# Replacing residues in a nanobody against a MerR family regulator

The target is a MerR family DNA-binding transcriptional regulator from Bacillaceae.

Target sequence: MRIGEFIQVVHSTKDTVRHYEELGLIVPKRDSSYRSYQQKDVQDFQAIKEMQSLGLTLKEVQTFFEMKRTNGCGSDQLLQGVKLKLEKKRLEIQEQEKELKNKRLQVEGLISSLDRL

Starting nanobody, numbered sequentially along the chain: EVQLVESGGGLVQAGGSLRLSCAASGRTFIISYMGWFRQAPGKERTFVARINLGDGSTYYADSVKGRFTISRDNAKNTVYLQMNSLKPEDTAIYYCAAGSFLLSWLGLGYWGQGTQVTVSS

Here is the predicted structure of the unmutated complex.
Amino acid sequence: MRIGEFIQVVHSTKDTVRHYEELGLIVPKRDSSYRSYQQKDVQDFQAIKEMQSLGLTLKEVQTFFEMKRTNGCGSDQLLQGVKLKLEKKRLEIQEQEKELKNKRLQVEGLISSLDRL
Amino acid sequence: EVQLVESGGGLVQAGGSLRLSCAASGRTFIISYMGWFRQAPGKERTFVARINLGDGSTYYADSVKGRFTISRDNAKNTVYLQMNSLKPEDTAIYYCAAGSFLLSWLGLGYWGQGTQVTVSS
Repeated sequence: MRIGEFIQVVHSTKDTVRHYEELGLIVPKRDSSYRSYQQKDVQDFQAIKEMQSLGLTLKEVQTFFEMKRTNGCGSDQLLQGVKLKLEKKRLEIQEQEKELKNKRLQVEGLISSLDRL
Repeated sequence: EVQLVESGGGLVQAGGSLRLSCAASGRTFIISYMGWFRQAPGKERTFVARINLGDGSTYYADSVKGRFTISRDNAKNTVYLQMNSLKPEDTAIYYCAAGSFLLSWLGLGYWGQGTQVTVSS
């Protein structure tokens, strides 16, 4: 499929797709003078969006793509490597939850103080 | 982990209908889609239908479009496959599948045990 159909299928924009291509995350096939997007590109795009929604940076996403290229889809080495990175991400998210809870309590206290005005 | 339990398979005459169900349990918050695959005797497993649990969008194989409908319950833990106008060619073991886009990208997914659908002429 061409870029116009691809952006509709993945519910995104041309600028986003181009950005992923510049990063080497999406590598469409060339069909003569234009880029041809395949079902593999849809799967890659959807995986990138899910990783980012979990809080992974594009740099971390690139690391996952490098690991998949090197170790192969479904390999124990890939799965253990991704698991290790996600364990680190879990700890980062847990710390963010703690920080947000503390901020919420501070805002609630300020609101309470203003009720006396 | 996620567990998938299928039900609703059986024997039916050509032109008849069946409704398959698949209930997901366990860590269901990690799945982003559910769907159905089928495997005819001596054939490779093939895609039938998929539903995105986030936005409710559906996708069907060409061989079942207009005859089969995938849907979900309000809790998004159970999906259904309504199979109408059944043909002998629809005879297969039907597997429920679930996954996330990341898990599928890694080559992983969750599968049920399968339920037999037999369509007699």

All structures and binding outcomes here are computed predictions, and none comes from an experiment.

## S100T+F101Y+L102K

What happens when the binder's CDR3 takes S100T+F101Y+L102K? Predicted binding is far weaker than for the starting design, which remains the reference, the best design so far.

In the reference, all three positions hydrogen-bond to the target's E50: S100 through its side chain, F101 and L102 through their backbones. F101 also rests against the target's Q46 and E50, and L102 against M51. The mutant cannot be placed reliably. A charged lysine beside the nonpolar M51 is a plausible cause, though the replacements are not tested separately.

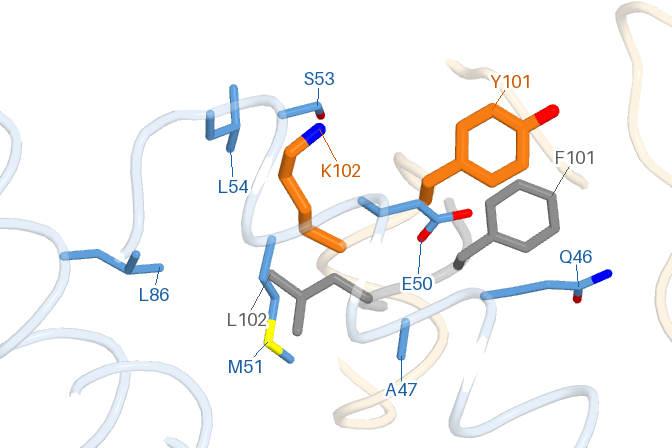
F101Y and L102K near the target's Q46, E50 and M51, with old side chains in gray, new ones in orange and target residues in blue. In every panel, a dashed line is a polar contact in that particular model; some don't hold up in repeat predictions, and the text doesn't count them.

## I31L+G99S+S104A

How does I31L+G99S+S104A, spanning CDR1 and CDR3, fare? It outperforms the reference in silico and takes its place.

None of these positions holds a steady contact with the target, before or after, so contacts do not explain the gain. The loops may be better shaped for binding, since serine and alanine have different backbone preferences from the residues they replace.

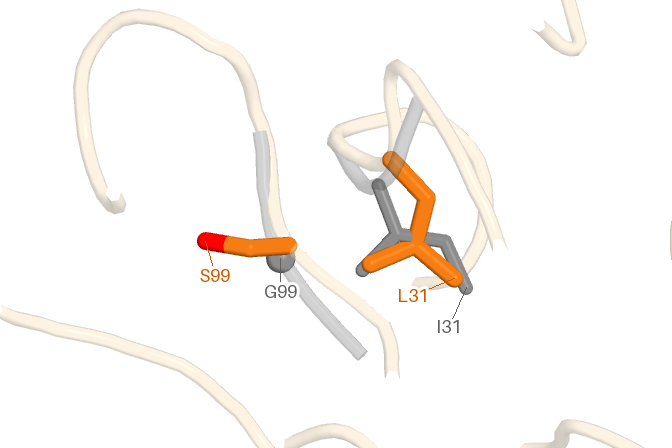
I31L and G99S, with no target residue close enough to draw.

## L102F+L106E+L108F

Does the CDR3 combination L102F+L106E+L108F help? The mutant is predicted to bind much worse and is dropped.

The reference's L102 sits against the target's M51, L106 against L78, L79 and V82, and L108 against L79. The backbone of L106 also bonds to that of the target's G74. No trustworthy pose emerges for the mutant. Glutamate is the likeliest culprit, because burying a charge among aliphatic side chains is costly.

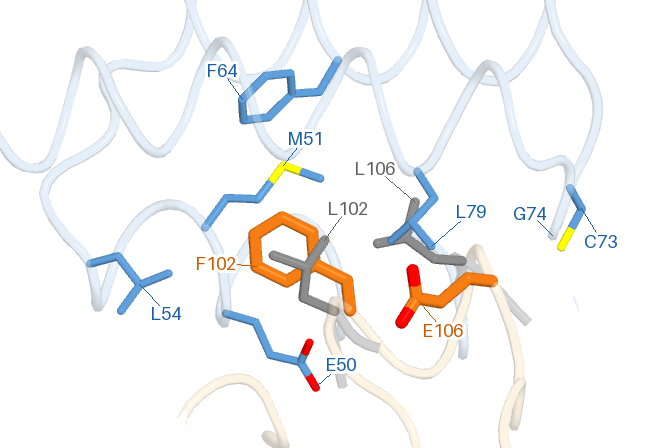
L102F and L106E with the target's E50, M51, G74 and L79.

## R50K+S57N+L103I

What do R50K+S57N+L103I do in CDR2 and CDR3? Predicted binding is essentially unchanged, and the reference stays.

The binder's S57 only grazes the target's H11, whereas N57 hydrogen-bonds to it. I103 loses leucine's faint touch on the target's E50, and neither residue at binder position 50 makes steady contact. A new hydrogen bond need not bring a net gain, perhaps because water serves exposed groups just as well.

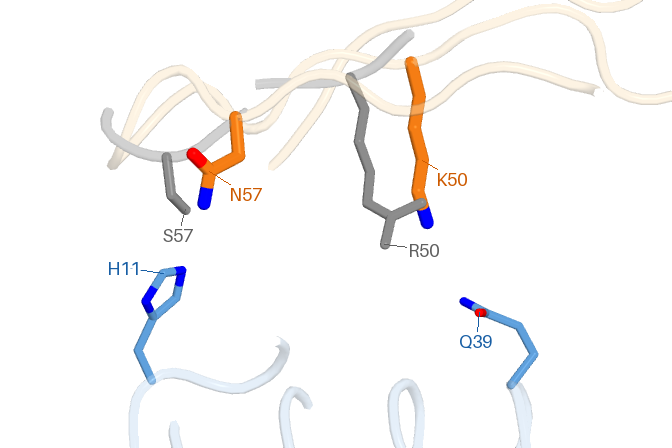
S57N and R50K near the target's H11 and Q39.

## S57G+F101L+L106I

Is S57G+F101L+L106I a better fit? It underperforms in silico and is not kept.

The binder's L101 and I106 keep their predecessors' partners: the target's Q46 and E50 for the first, and G74, L78, L79 and V82 for the second. G57 no longer brushes H11, and the binder's W105 stops packing against the target's D44. These small shifts leave the cause unclear, although leucine may cover less surface than phenylalanine.

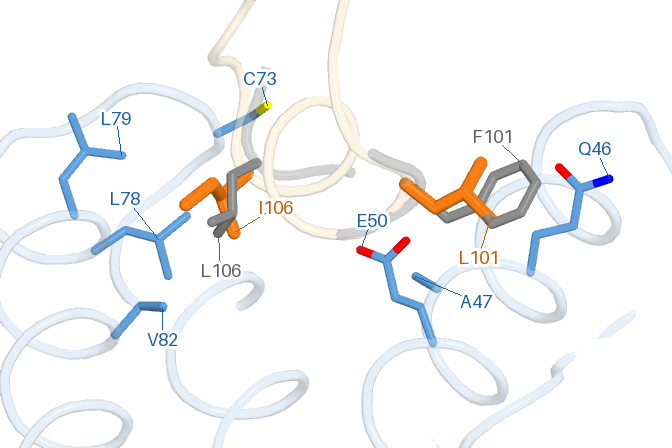
L106I and F101L with the target's Q46, E50, L78, L79 and V82.

## S57E+S100E+G107I

How does the complex respond to S57E+S100E+G107I? Predicted binding is sharply reduced, so the reference stands.

The mutant has no dependable pose. In the reference, S100 hydrogen-bonds to the target's E50, and a glutamate here would probably repel that partner. Isoleucine may also strain the loop at G107, which lies lightly against the target's C73. S57 had only a marginal contact with H11 to lose.

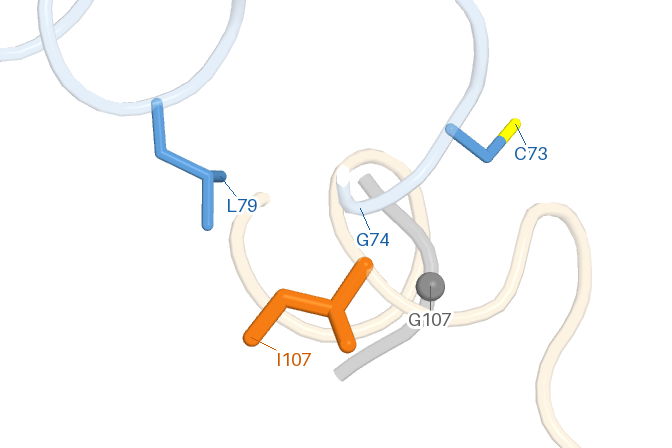
G107I beside the target's C73, G74 and L79.

## S57G+L106A+G107Q

What comes of S57G+L106A+G107Q? These replacements are predicted to destabilize the complex and are set aside.

The binder's A106 only skims the target's G74 and L79, giving up leucine's backbone bond and hydrophobic packing. W105 also loses its hold on the target's D44, while G57 still grazes H11. There are gains: Q107 packs against the target's C73 and G74, and the binder's R50, Y59 and L102 reach Q46, V42 and L86, respectively. Apparently these do not make up for the losses.

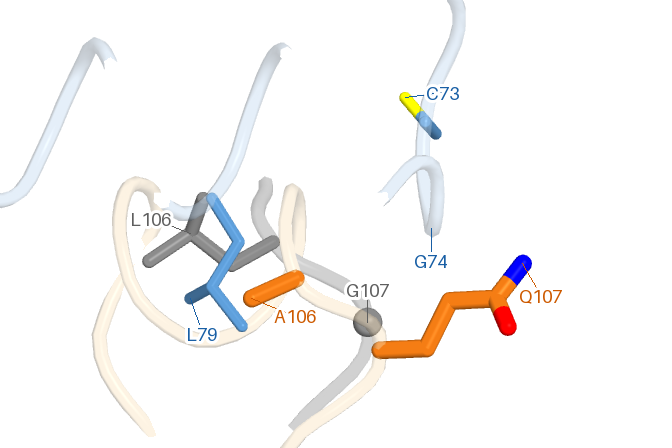
L106A and G107Q near the target's C73, G74 and L79, with the old binder laid onto the new pose.

## R50Y

Does R50Y alone, in CDR2, make a difference? Predicted binding stays about level, and arginine is retained.

The binder's R50 has no steady partner in this reference, while Y50 hydrogen-bonds to the target's Q46. This bond evidently adds little overall.

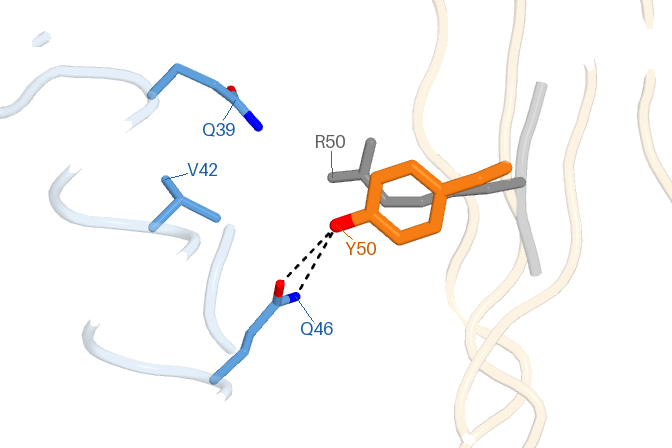
R50Y with the target's Q39, V42 and Q46.

## Y33L

And what of Y33L in CDR1? Predicted binding is improved, and this mutant becomes the reference.

Neither tyrosine nor leucine touches the target steadily, but CDR2 gains contacts. The binder's R50 hydrogen-bonds to the target's Q39, Y59 packs against Q39, and D55 hydrogen-bonds to H11. As the only replacement, Y33L earns the credit. Removing the bulky ring may let the neighboring loop settle closer to the target.

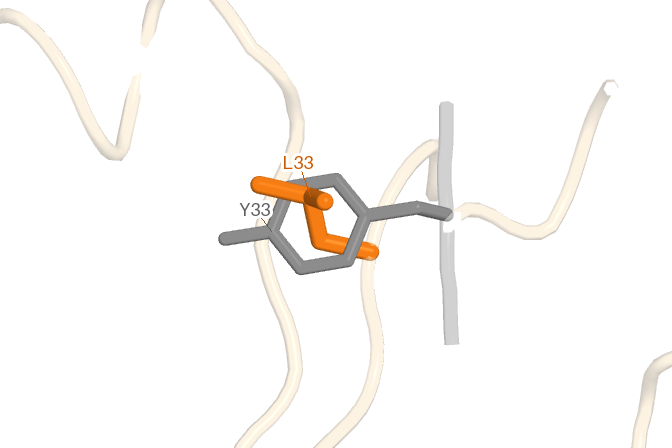
Y33L, with no target residue near enough to be shown.

## W105V

What does W105V do in the middle of CDR3? Predicted binding is weaker, so tryptophan stays.

The binder's W105 lies against the target's D44, A47, M51, F64, F65 and K68. Its side chain hydrogen-bonds to D44 and its backbone to K68. Valine reaches only Q43 and A47. The binder's F101 picks up A47, but L106 slips off L79. This site seems to need both the broad ring and the hydrogen-bond donor that valine lacks.

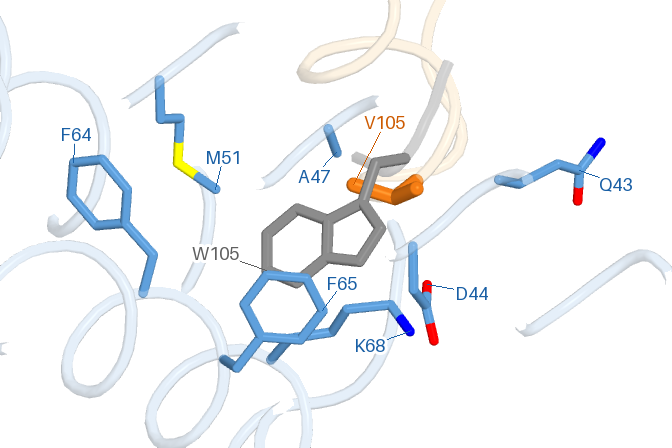
W105V among the target's Q43, D44, A47, M51, F64, F65 and K68.

## R50Q+S100T+L106G

Where does R50Q+S100T+L106G lead? The mutant is predicted to bind far worse and is discarded.

The pose shifts. The binder's Q50 and T100 lose the hydrogen bonds to the target's Q39 and E50, and G106 merely grazes C73 and G74. W105 takes over contacts with G74 and L78 but loses its bond to D44. The binder's D55 releases H11, and L102 leaves M51. Losing the leucine side chain at 106 may let the loop slide, though the other replacements could contribute.

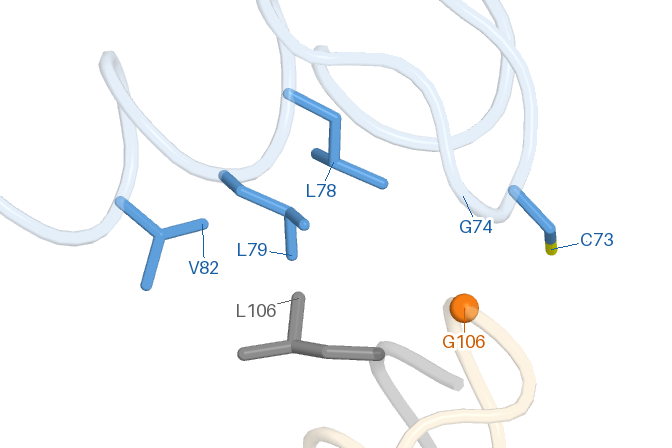
L106G with the target's C73, G74, L78, L79 and V82.

## F29S+D55I+S99A

How does F29S+D55I+S99A, with a replacement in each CDR, compare? It performs about as well as the reference in silico and is not adopted.

The binder's I55 still packs against the target's H11 but cannot form aspartate's hydrogen bond. Positions 29 and 99 make no steady contact either way. The bond to H11 looks dispensable, unless the other replacements mask its loss.

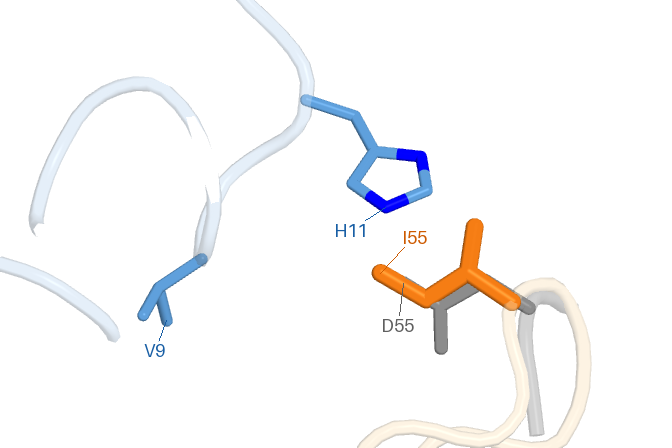
D55I beside the target's V9 and H11.

## Y59W+F101L+L106Y

Does Y59W+F101L+L106Y suit this target? Predicted binding is greatly reduced, leaving the reference in place.

The binder's Y106 hydrogen-bonds to the backbone of the target's F64 and packs against K68, L78 and V82, but abandons G74 and L79. W59 makes only glancing contacts where tyrosine packed against Q39, and the binder's R50 loses its bond there. W105 also stops packing against D44, while L101 keeps Q46 and E50. The larger rings may be too bulky for the original arrangement.

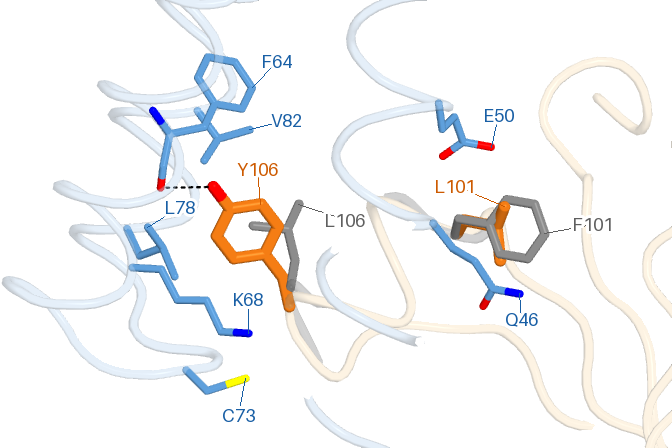
L106Y and F101L with the target's Q46, E50, F64, K68, L78 and V82.

## L106I

What does L106I do by itself? Predicted binding is much the same, and leucine is kept.

Isoleucine preserves the backbone bond to the target's G74 and the packing against L78, L79 and V82. The binder's L102 gains the target's L86, while W105 loses its packing against D44. A similarly sized aliphatic residue thus seems acceptable. This points to S57G or F101L in the earlier S57G+F101L+L106I loss, although the reference has since changed.

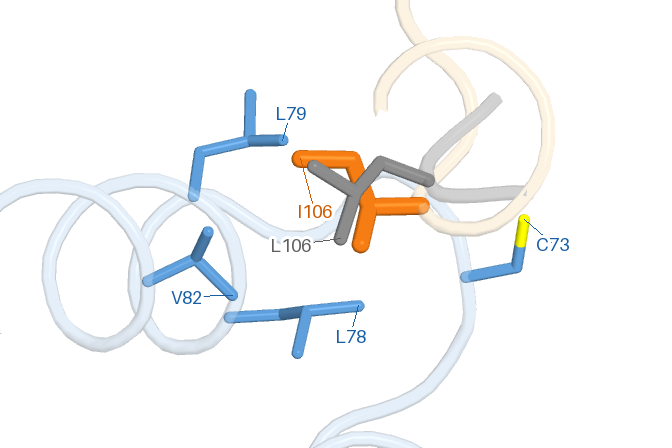
L106I against the target's C73, L78, L79 and V82.

## F29N

Does F29N in CDR1 matter? Predicted binding is effectively unchanged, so the reference is kept.

Neither residue has a steady target contact. Together with the mutant containing F29S, this suggests that binding does not depend on a ring here.

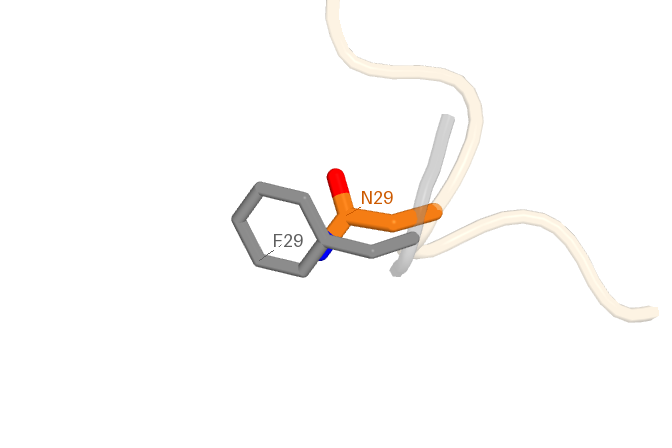
F29N, with no target residue within drawing range.

## S99A+L108F+G109S

What follows from S99A+L108F+G109S in CDR3? Predicted binding is stronger, and the mutant is the new reference.

The binder's F108 packs against the target's L79, as leucine did, while positions 99 and 109 stay out of steady contact. Packing against the target's E50 passes from F101 to L102, and L106 gives up L79. The phenyl ring may cover L79 better, or the other replacements may steady the loop, but no mutant separates these effects. L108F was also in an earlier, much weaker mutant, which now seems more attributable to L102F or L106E.

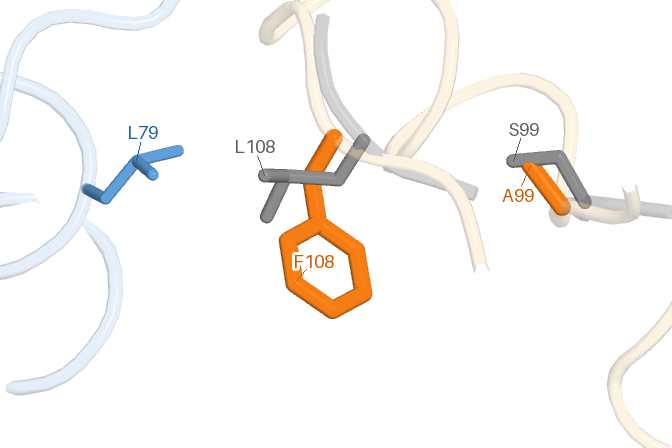
L108F and S99A, shown with the target's L79.

## L33P+L106S+S109L

How does L33P+L106S+S109L turn out? It underperforms badly in silico and is not carried forward.

No reliable pose is found. The binder's L106 had packed against the target's L78 and V82, which a small polar serine would cover poorly. Positions 33 and 109 had no steady contacts, but proline could distort CDR1, so the blame may be shared.

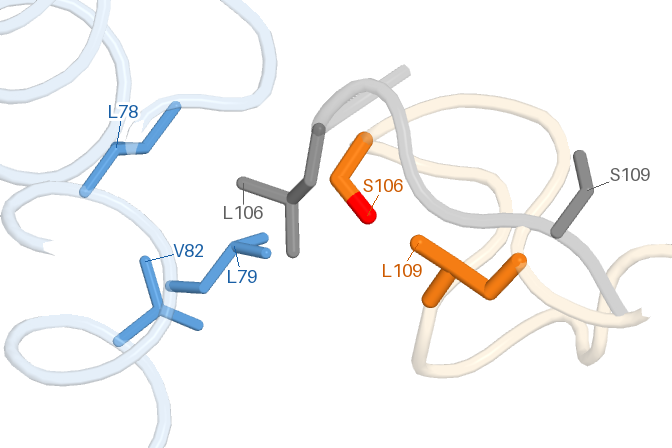
L106S and S109L near the target's L78, L79 and V82, with the mutant laid onto the reference's pose.

## Y59T+F101R+G107Q

What is the effect of Y59T+F101R+G107Q? The combination is predicted to destabilize the complex severely, and the reference holds.

The binder's R101 hydrogen-bonds to the target's Q46, packs against Q46 and E50, and keeps the backbone bond to E50. Q107 packs against C73, and L106 regains L79. However, T59 no longer reaches the target's Q39, the binder's R50 loses its bond to Q39, and L102 stops packing against E50. The release of Q39 may matter, but the contacts do not fully explain so large a drop.

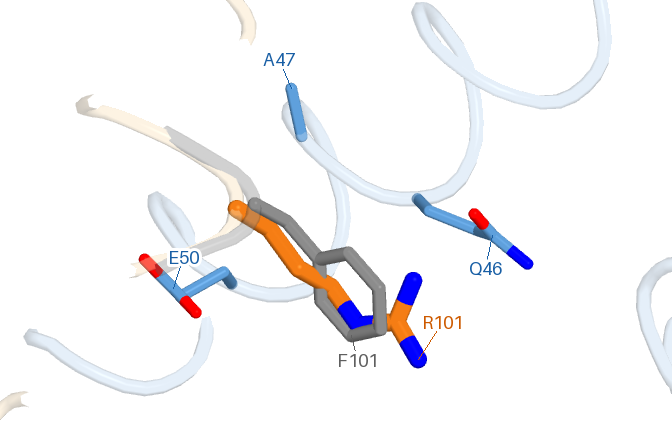
F101R with the target's Q46, A47 and E50.

## What this target wants from a binder

The best design carries I31L+Y33L+G99A+S104A+L108F+G109S relative to the start. It is predicted to bind far better, with a confidently modelled interface.

Final sequence: EVQLVESGGGLVQAGGSLRLSCAASGRTFILSLMGWFRQAPGKERTFVARINLGDGSTYYADSVKGRFTISRDNAKNTVYLQMNSLKPEDTAIYYCAAASFLLAWLGFSYWGQGTQVTVSS

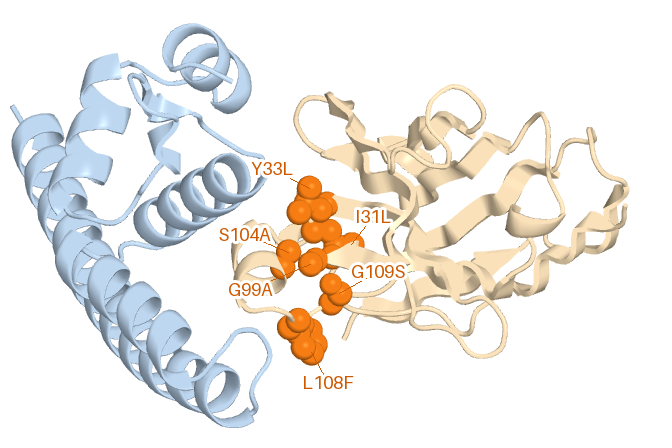
The final complex, with the target in pale blue, the binder in pale orange and side chains that differ from the start as orange spheres.

The predictions favor an interface carried by CDR3. The binder's W105 supplies a large ring for the target's A47, M51, F64 and F65, and a hydrogen bond to D44. Position 106 suits leucine or isoleucine, which covers the target's L78 and V82 while its backbone bonds to G74. Position 108 meets L79 with a hydrophobic side chain, phenylalanine in the best design. The binder's S100, F101 and L102 hold the target's E50 through a small hydroxyl and backbone bonds, with nonpolar side chains against Q46 and M51.

In CDR2, the favored design has R50 and Y59 on the target's Q39, contacts that appear once leucine replaces tyrosine at binder position 33. Extra hydrogen bonds to the target's H11 or Q46 bring no evident predicted benefit, whereas residues without direct contacts can.

The predictions argue against shrinking W105. With less certainty, since these replacements come in combinations, they also disfavor small, charged or aromatic residues at 106, charges at 100 to 102, and replacing F101, Y59 or G107.